The target is a gamma-butyrobetaine hydroxylase-like N-terminal domain-containing protein from Hyphomicrobiales, possibly a single domain of it.

Target sequence: MSEIWPTELSVSPDRRTLSVTFTDGARFALPAERMRVLSPSAEVQGHGPGQKITVPGKRDVAIRAVQPTGNYAVRIAFDDGHDTGIFTWTYLRQLGEEGEALFAAYEAELAEKGLSRDPGSPGDFGFPLSPGSCR

Starting binder, a 117-residue nanobody: QVQLAESGGGLVQPGGSLRLSCSASGGIDKFFYVGWYRQAPGKQRELVASIFSLRRPFTNYADSVKGRFTISRDNVEKRVYLEMNNLKPEDTAVYYCNANSFSGEYWGQGTQVTVSS

Modelled complex:
């Protein structure tokens, strides 16, 4: 059985979707917003489980750049200045398979905190409103 | 065994143009990422331009070269080009082709670009 690896990566013309195809034929269209708010960067995930930061205001975020990191990941820079997320092939697949459920949970967290996906809404100042315990 | 080769470097006057070319044994068209980097004496290597994706090019440029340099991929010639226009003395450097497949990262040996009166 072949290992599961990407065979193609592409960014849509509007820069709002990363498409990935794997060796088993699976294909996923990953919205830039999803990748941004679920970024594996410590700026989003914190220092461990349960320390995630709920990032508001990213509905219109776009991909600015994609740069390989070794042979196991890509670094994705977004047009809001976030460029510290290193997306492994395994994590891209997880976002493809589980991303709708993960995003629904994110939307519920926004609602509970009175935050919004919309840019320029309360909480979207370019600074964290309340970054949690991780500094 | 992939080997990258750069060509098209040389000596030009300020305001001149050069076109660099990068090819790979087995074809550059198999690499989802190709980047041009440069290194001037005493400086760190820096990204100049990159092209991502095999079918729809997605490009990125260093601020210092935007509007002057253009990266492109030619799948018929199986080459990636860096068109350099309005060259300035600060563009003087060794230019390297960097390419990534999903199985490896590769670098060329570099080609010298010198911009001088």

The site centres on two stretches of target strand, T7 to V11 and R64 to P68, along with nearby loops and the helix residue W89. The nanobody starts out touching it with all three CDR loops and with framework residues Y37 and N60. Numbering is sequential along each chain and follows no antibody scheme. Every structure and binding verdict here comes from prediction, with nothing measured.

## Design 1

Versus the running best, here the starting nanobody, N100->V is predicted to bind better. Both side chains at this CDR3 position rest against target P68, but nonpolar valine probably suits the proline ring better than an amide does. Elsewhere, binder F32 gains contact with target W89, and the binder's F102 backbone gains a hydrogen bond to target W5. The mutation is kept.

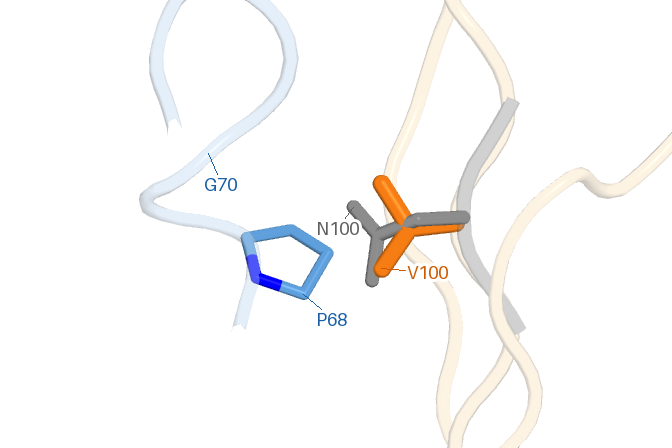
N100->V beside target P68 and G70, with the old side chain gray, the new one orange and target residues blue. Only one of the repeated predictions is pictured each time, with dashes for its possible hydrogen bonds; a bond that most other predictions lack is treated as absent in the text.

## Design 2

Applied to this binder, V100->P is predicted to be highly detrimental to binding. Valine lies against target P68, whereas the proline variant cannot be placed reliably on the target. Proline restricts the backbone and lacks an amide hydrogen, so it may distort CDR3. V100 stays.

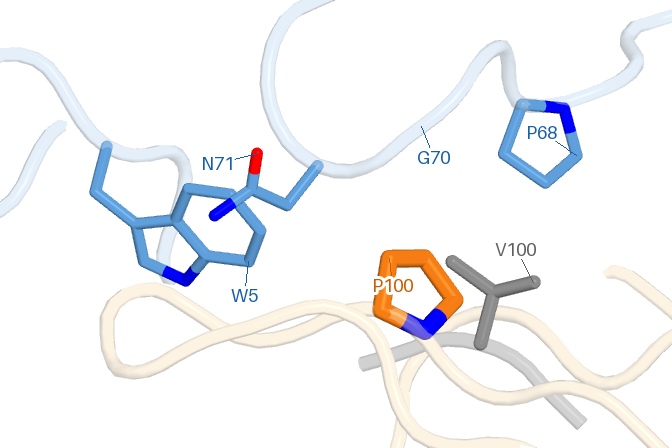
V100->P with target W5, P68, G70 and N71.

## Design 3

Predicted binding after F32->M + F102->N + G104->D is far worse than that of the running best. Beforehand, F32 in CDR1 touches target L9, P68 and W89. In CDR3, F102 covers target P6 through L9 and W89, while G104 grazes target N71. Afterwards, no dependable complex emerges. Losing two aromatic rings is a plausible cause, though no mutation can be blamed individually. All three are dropped.

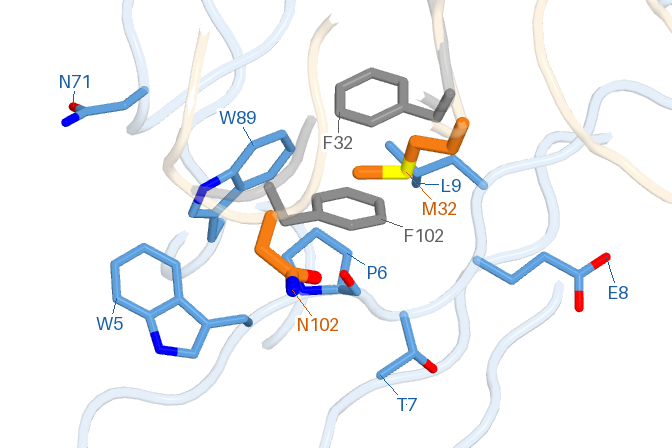
F102->N and F32->M with target W5 through L9, N71 and W89.

## Design 4

The Y33->D variant is assessed here, and its computed binding is much weaker than that of the running best. The CDR1 tyrosine leans on target Q67 and P68; with aspartate, the binder's placement becomes uncertain. A short, charged side chain probably cannot replace the ring's broad surface. Y33 stays.

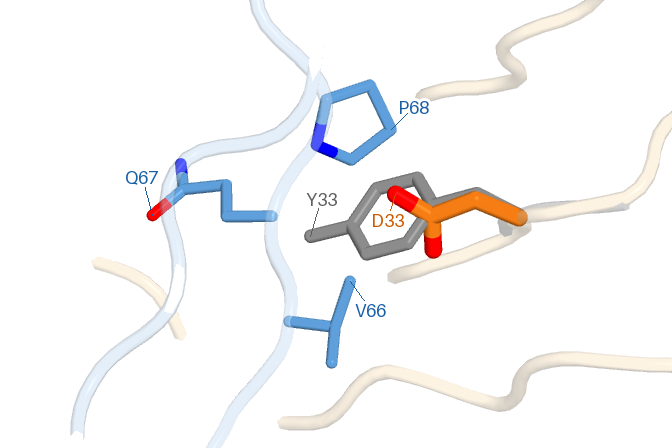
Y33->D, laid onto the earlier design's pose, with target V66, Q67 and P68.

## Design 5

Versus the running best, F58->E is predicted to bind far worse. In CDR2, F58 spreads across target V11, R15, I63, R64 and A65. Glutamate keeps the V11 contact and forms a salt bridge with R15, but loses the rest. The charge pair apparently does not repay the lost packing, and F58 stays.

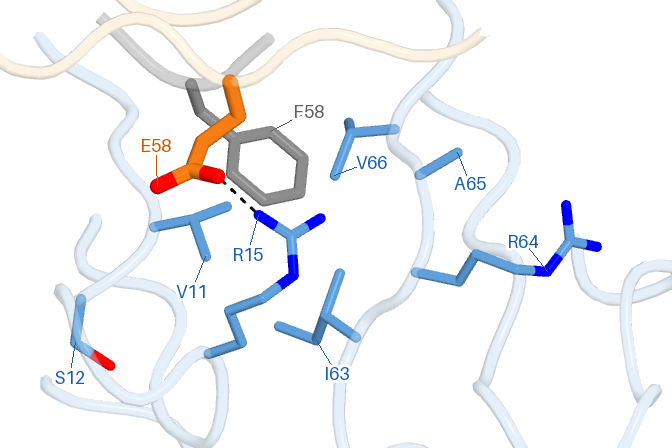
F58->E with target V11, R15 and I63 through V66.

## Design 6

Applied to this binder, F52->L is predicted to benefit binding. The CDR2 phenylalanine touches target L9, S10, V11, L18 and V66, while leucine retains only V66. The contacts do not explain the gain, though a smaller hydrophobic group may fit with less strain. L52 is carried forward.

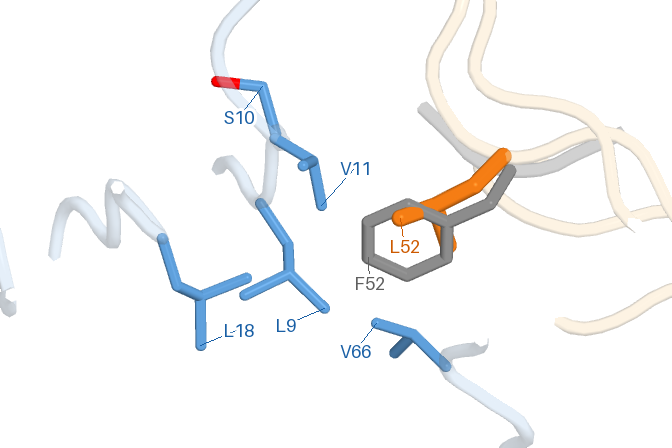
F52->L among target L9, S10, V11, L18 and V66.

## Design 7

Modelled binding after S53->N is better than that of the running best. Like serine, asparagine at this CDR2 position hydrogen-bonds to the backbone of target L9 and touches S10. Its longer amide also hydrogen-bonds to target E8, the likely source of the gain. Binder R56 now sits near target R27, a potentially repulsive pairing. N53 is kept.

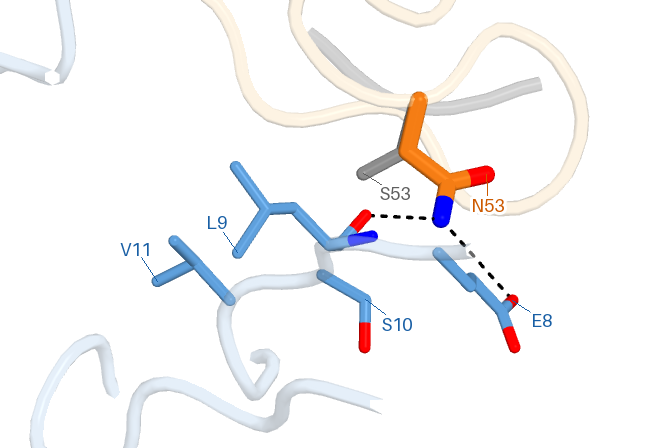
S53->N alongside target E8 through V11.

## Design 8

For the N53->Y variant, predicted binding is much weaker than that of the running best. Tyrosine loses the hydrogen bonds to target E8 and L9 and finds no stable contact, perhaps because it is too bulky to lie along the strand. Elsewhere in CDR2, binder L54, R56 and F58 pick up target E8, P13 and V66, respectively, and R56 leaves target R27. These shifts apparently do not compensate, and N53 stays.

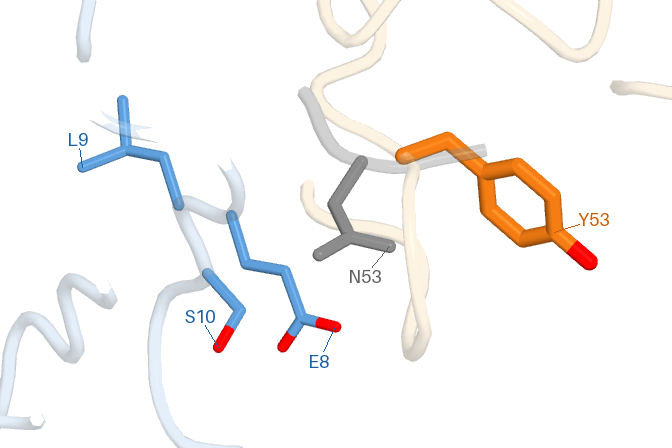
N53->Y with target E8, L9 and S10.

## Design 9

Versus the running best, F32->Y + Y33->W + V100->F is predicted to bind better. Binder Y32 preserves the contacts with target L9, P68 and W89, and binder F100 remains on P68. Binder W33 still meets target Q67 and P68 and adds a hydrogen bond to the V66 backbone, presumably through its indole NH. That bond may help, but its effect is not isolated. All three mutations are carried forward.

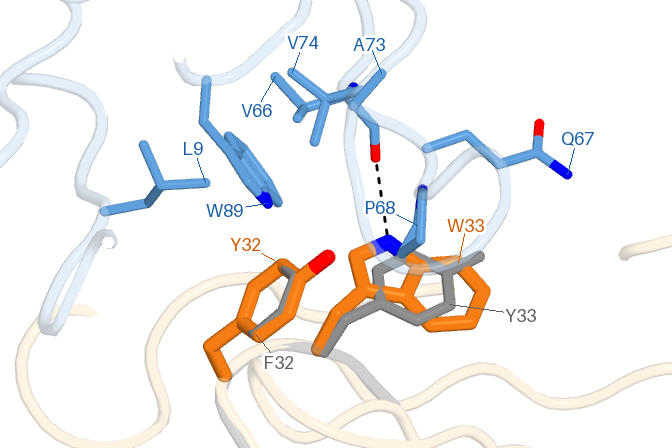
F32->Y and Y33->W with target L9, V66, Q67, P68 and W89.

## Design 10

Applied to this binder, F100->K is predicted to be detrimental to binding. Lysine maintains contact with target P68 and adds a hydrogen bond to the target's G70 backbone. The cost of partly shielding a charge from water may outweigh that bond, consistent with valine's earlier advantage over asparagine. F100 stays.

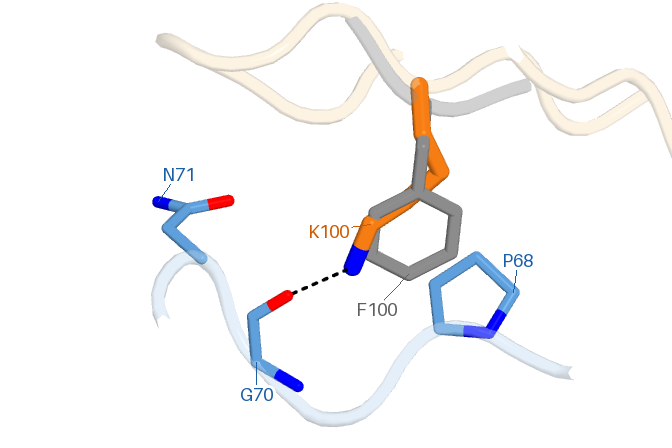
F100->K near target P68, G70 and N71.

## Design 11

Computed binding after Y32->I is far worse than that of the running best. Tyrosine spans target L9, P68 and W89, whereas isoleucine only brushes L9. Hydrophobicity alone seems insufficient here without the reach and flat face of a ring. Y32 stays.

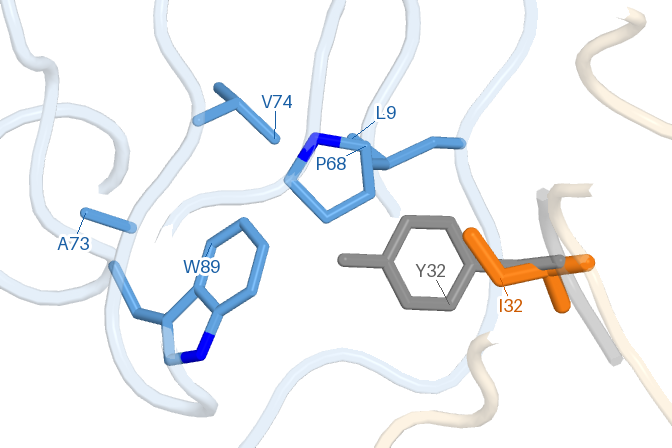
Y32->I with target L9, P68, A73, V74 and W89.

## Design 12

The L52->E variant is assessed here, and its predicted binding is much weaker than that of the running best. Leucine sits against target V66, while the glutamate variant has no reliable docking arrangement. A carboxylate is probably costly to bury in this largely nonpolar spot. L52 stays.

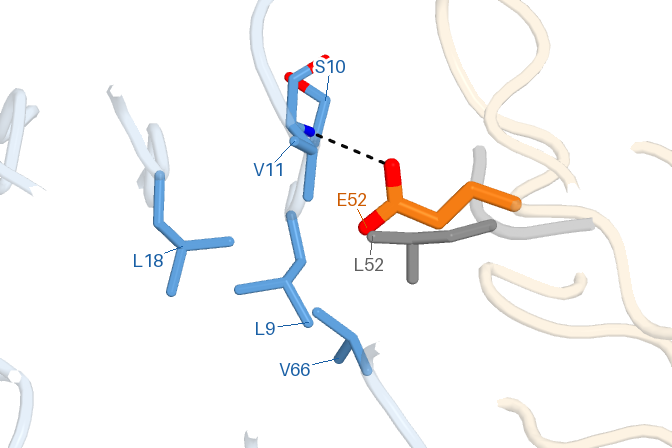
L52->E among target L9, S10, V11, L18 and V66.

## Design 13

Versus the running best, Y32->L + N53->H + F102->Y is expected to bind far worse. These mutations alter both binder rings that touch target L9 and W89, along with the amide that bonds to target E8 and L9. The resulting complex is too uncertain for its contacts to be read. Losing the ring at binder position 32 echoes design 11, but any of the three could contribute. None is kept.

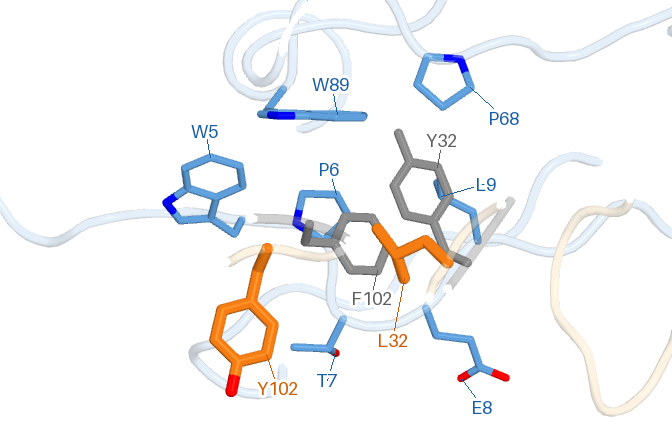
F102->Y and Y32->L with target W5 through L9, P68 and W89.

## Design 14

Applied to this binder, T59->R is predicted to be roughly neutral for binding. The backbone of T59, in CDR2, hydrogen-bonds to target R15, whereas arginine only skims that residue. This suggests that the bond contributes little. The running best keeps T59.

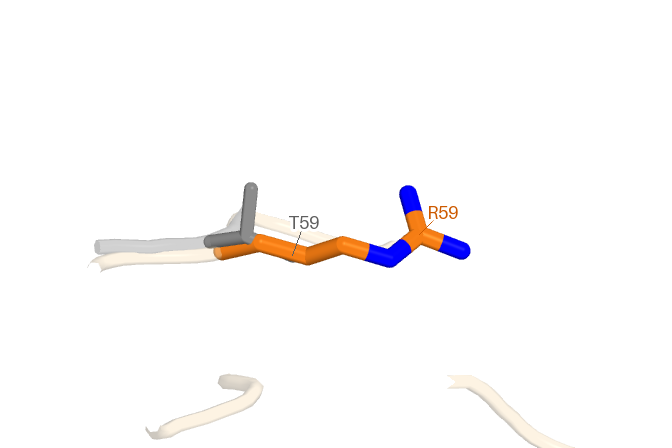
T59->R, with no target residue near enough to be drawn.

## Design 15

Predicted binding after N53->E + R56->K + S103->F is worse than that of the running best. Binder E53 still touches target S10, but loses its hydrogen bonds and brings a negative charge close to target E8. Binder K56 is clear of target R27 and grazes V11. In CDR3, F103 exchanges serine's light touch on target N71 for packing against target W5, and binder L52 gains target S10. The changes at position 53 plausibly outweigh the rest, although they are not tested alone. All three mutations are dropped.

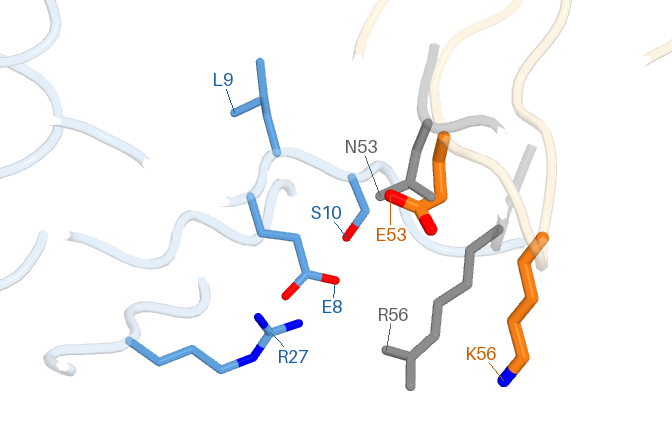
N53->E and R56->K with target E8, L9, S10 and R27.

## Design 16

For the R56->A + F100->L + F102->L variant, modelled binding is much weaker than that of the running best. Binder A56 removes the like-charge pairing with target R27 and makes no lasting contact, while L100 still meets target P68. Binder L102 touches only target W5, giving up the backbone hydrogen bond and the packing on P6 through L9 and W89. Binder Y32 also loses target P68 and W89, and W33 loses target Q67. The F102 ring may help seat CDR1, though the combined mutations leave that unproven. None is kept.

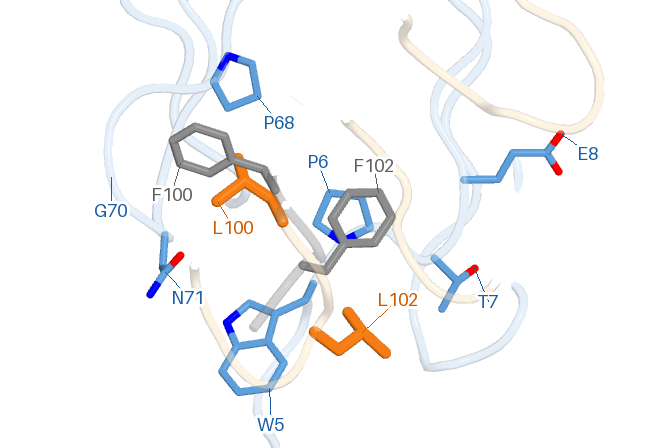
F102->L and F100->L with target W5 through E8, P68, G70 and N71.

## The overall best

Design 9 is the overall best, carrying F32->Y + Y33->W + F52->L + S53->N + N100->F relative to the start. It is predicted to bind far better than the starting nanobody, and its interface is modelled with confidence.

Final sequence: QVQLAESGGGLVQPGGSLRLSCSASGGIDKFYWVGWYRQAPGKQRELVASILNLRRPFTNYADSVKGRFTISRDNVEKRVYLEMNNLKPEDTAVYYCNAFSFSGEYWGQGTQVTVSS

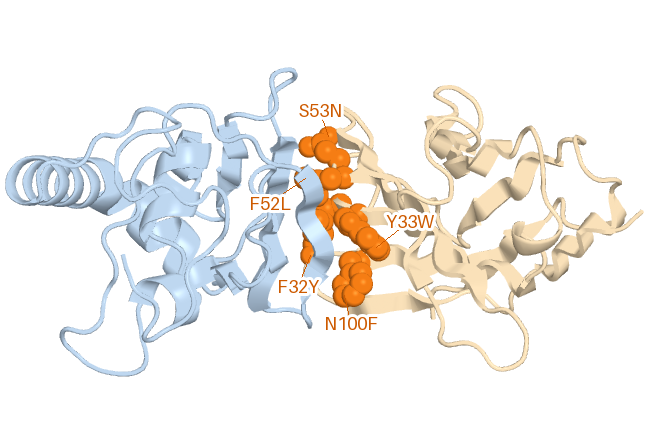
The whole final complex, with the target pale blue, the binder pale orange and side chains that differ from the start as orange spheres.

## What this target wants

The predictions favor aromatic coverage of the target's two strand segments. Binder position 32 suits tyrosine or phenylalanine bridging target L9, P68 and W89. Binder F102 covers target P6 through L9 and W89, and binder F58 spans target V11, R15 and I63 through A65. Around target P68, the preference is for a ring at binder position 33 and a nonpolar residue at 100, with tryptophan and phenylalanine in the best combination. At binder position 52, leucine against target V66 is favored over the larger phenylalanine.

The favored design also carries well-placed hydrogen bonds: binder N53 to target E8 and the L9 backbone, W33 to the target's V66 backbone, and the unvaried Y37 to target Q67. Binder position 59 appears more tolerant.

In the binder, the predictions argue against acidic residues at 33, 52 and 58, lysine or proline at 100, isoleucine at 32 and tyrosine at 53. On the weaker evidence of combined mutations, they also discourage replacing F102 or placing an acid beside target E8. A new salt bridge or hydrogen bond is not expected to pay off here when it costs a well-seated ring.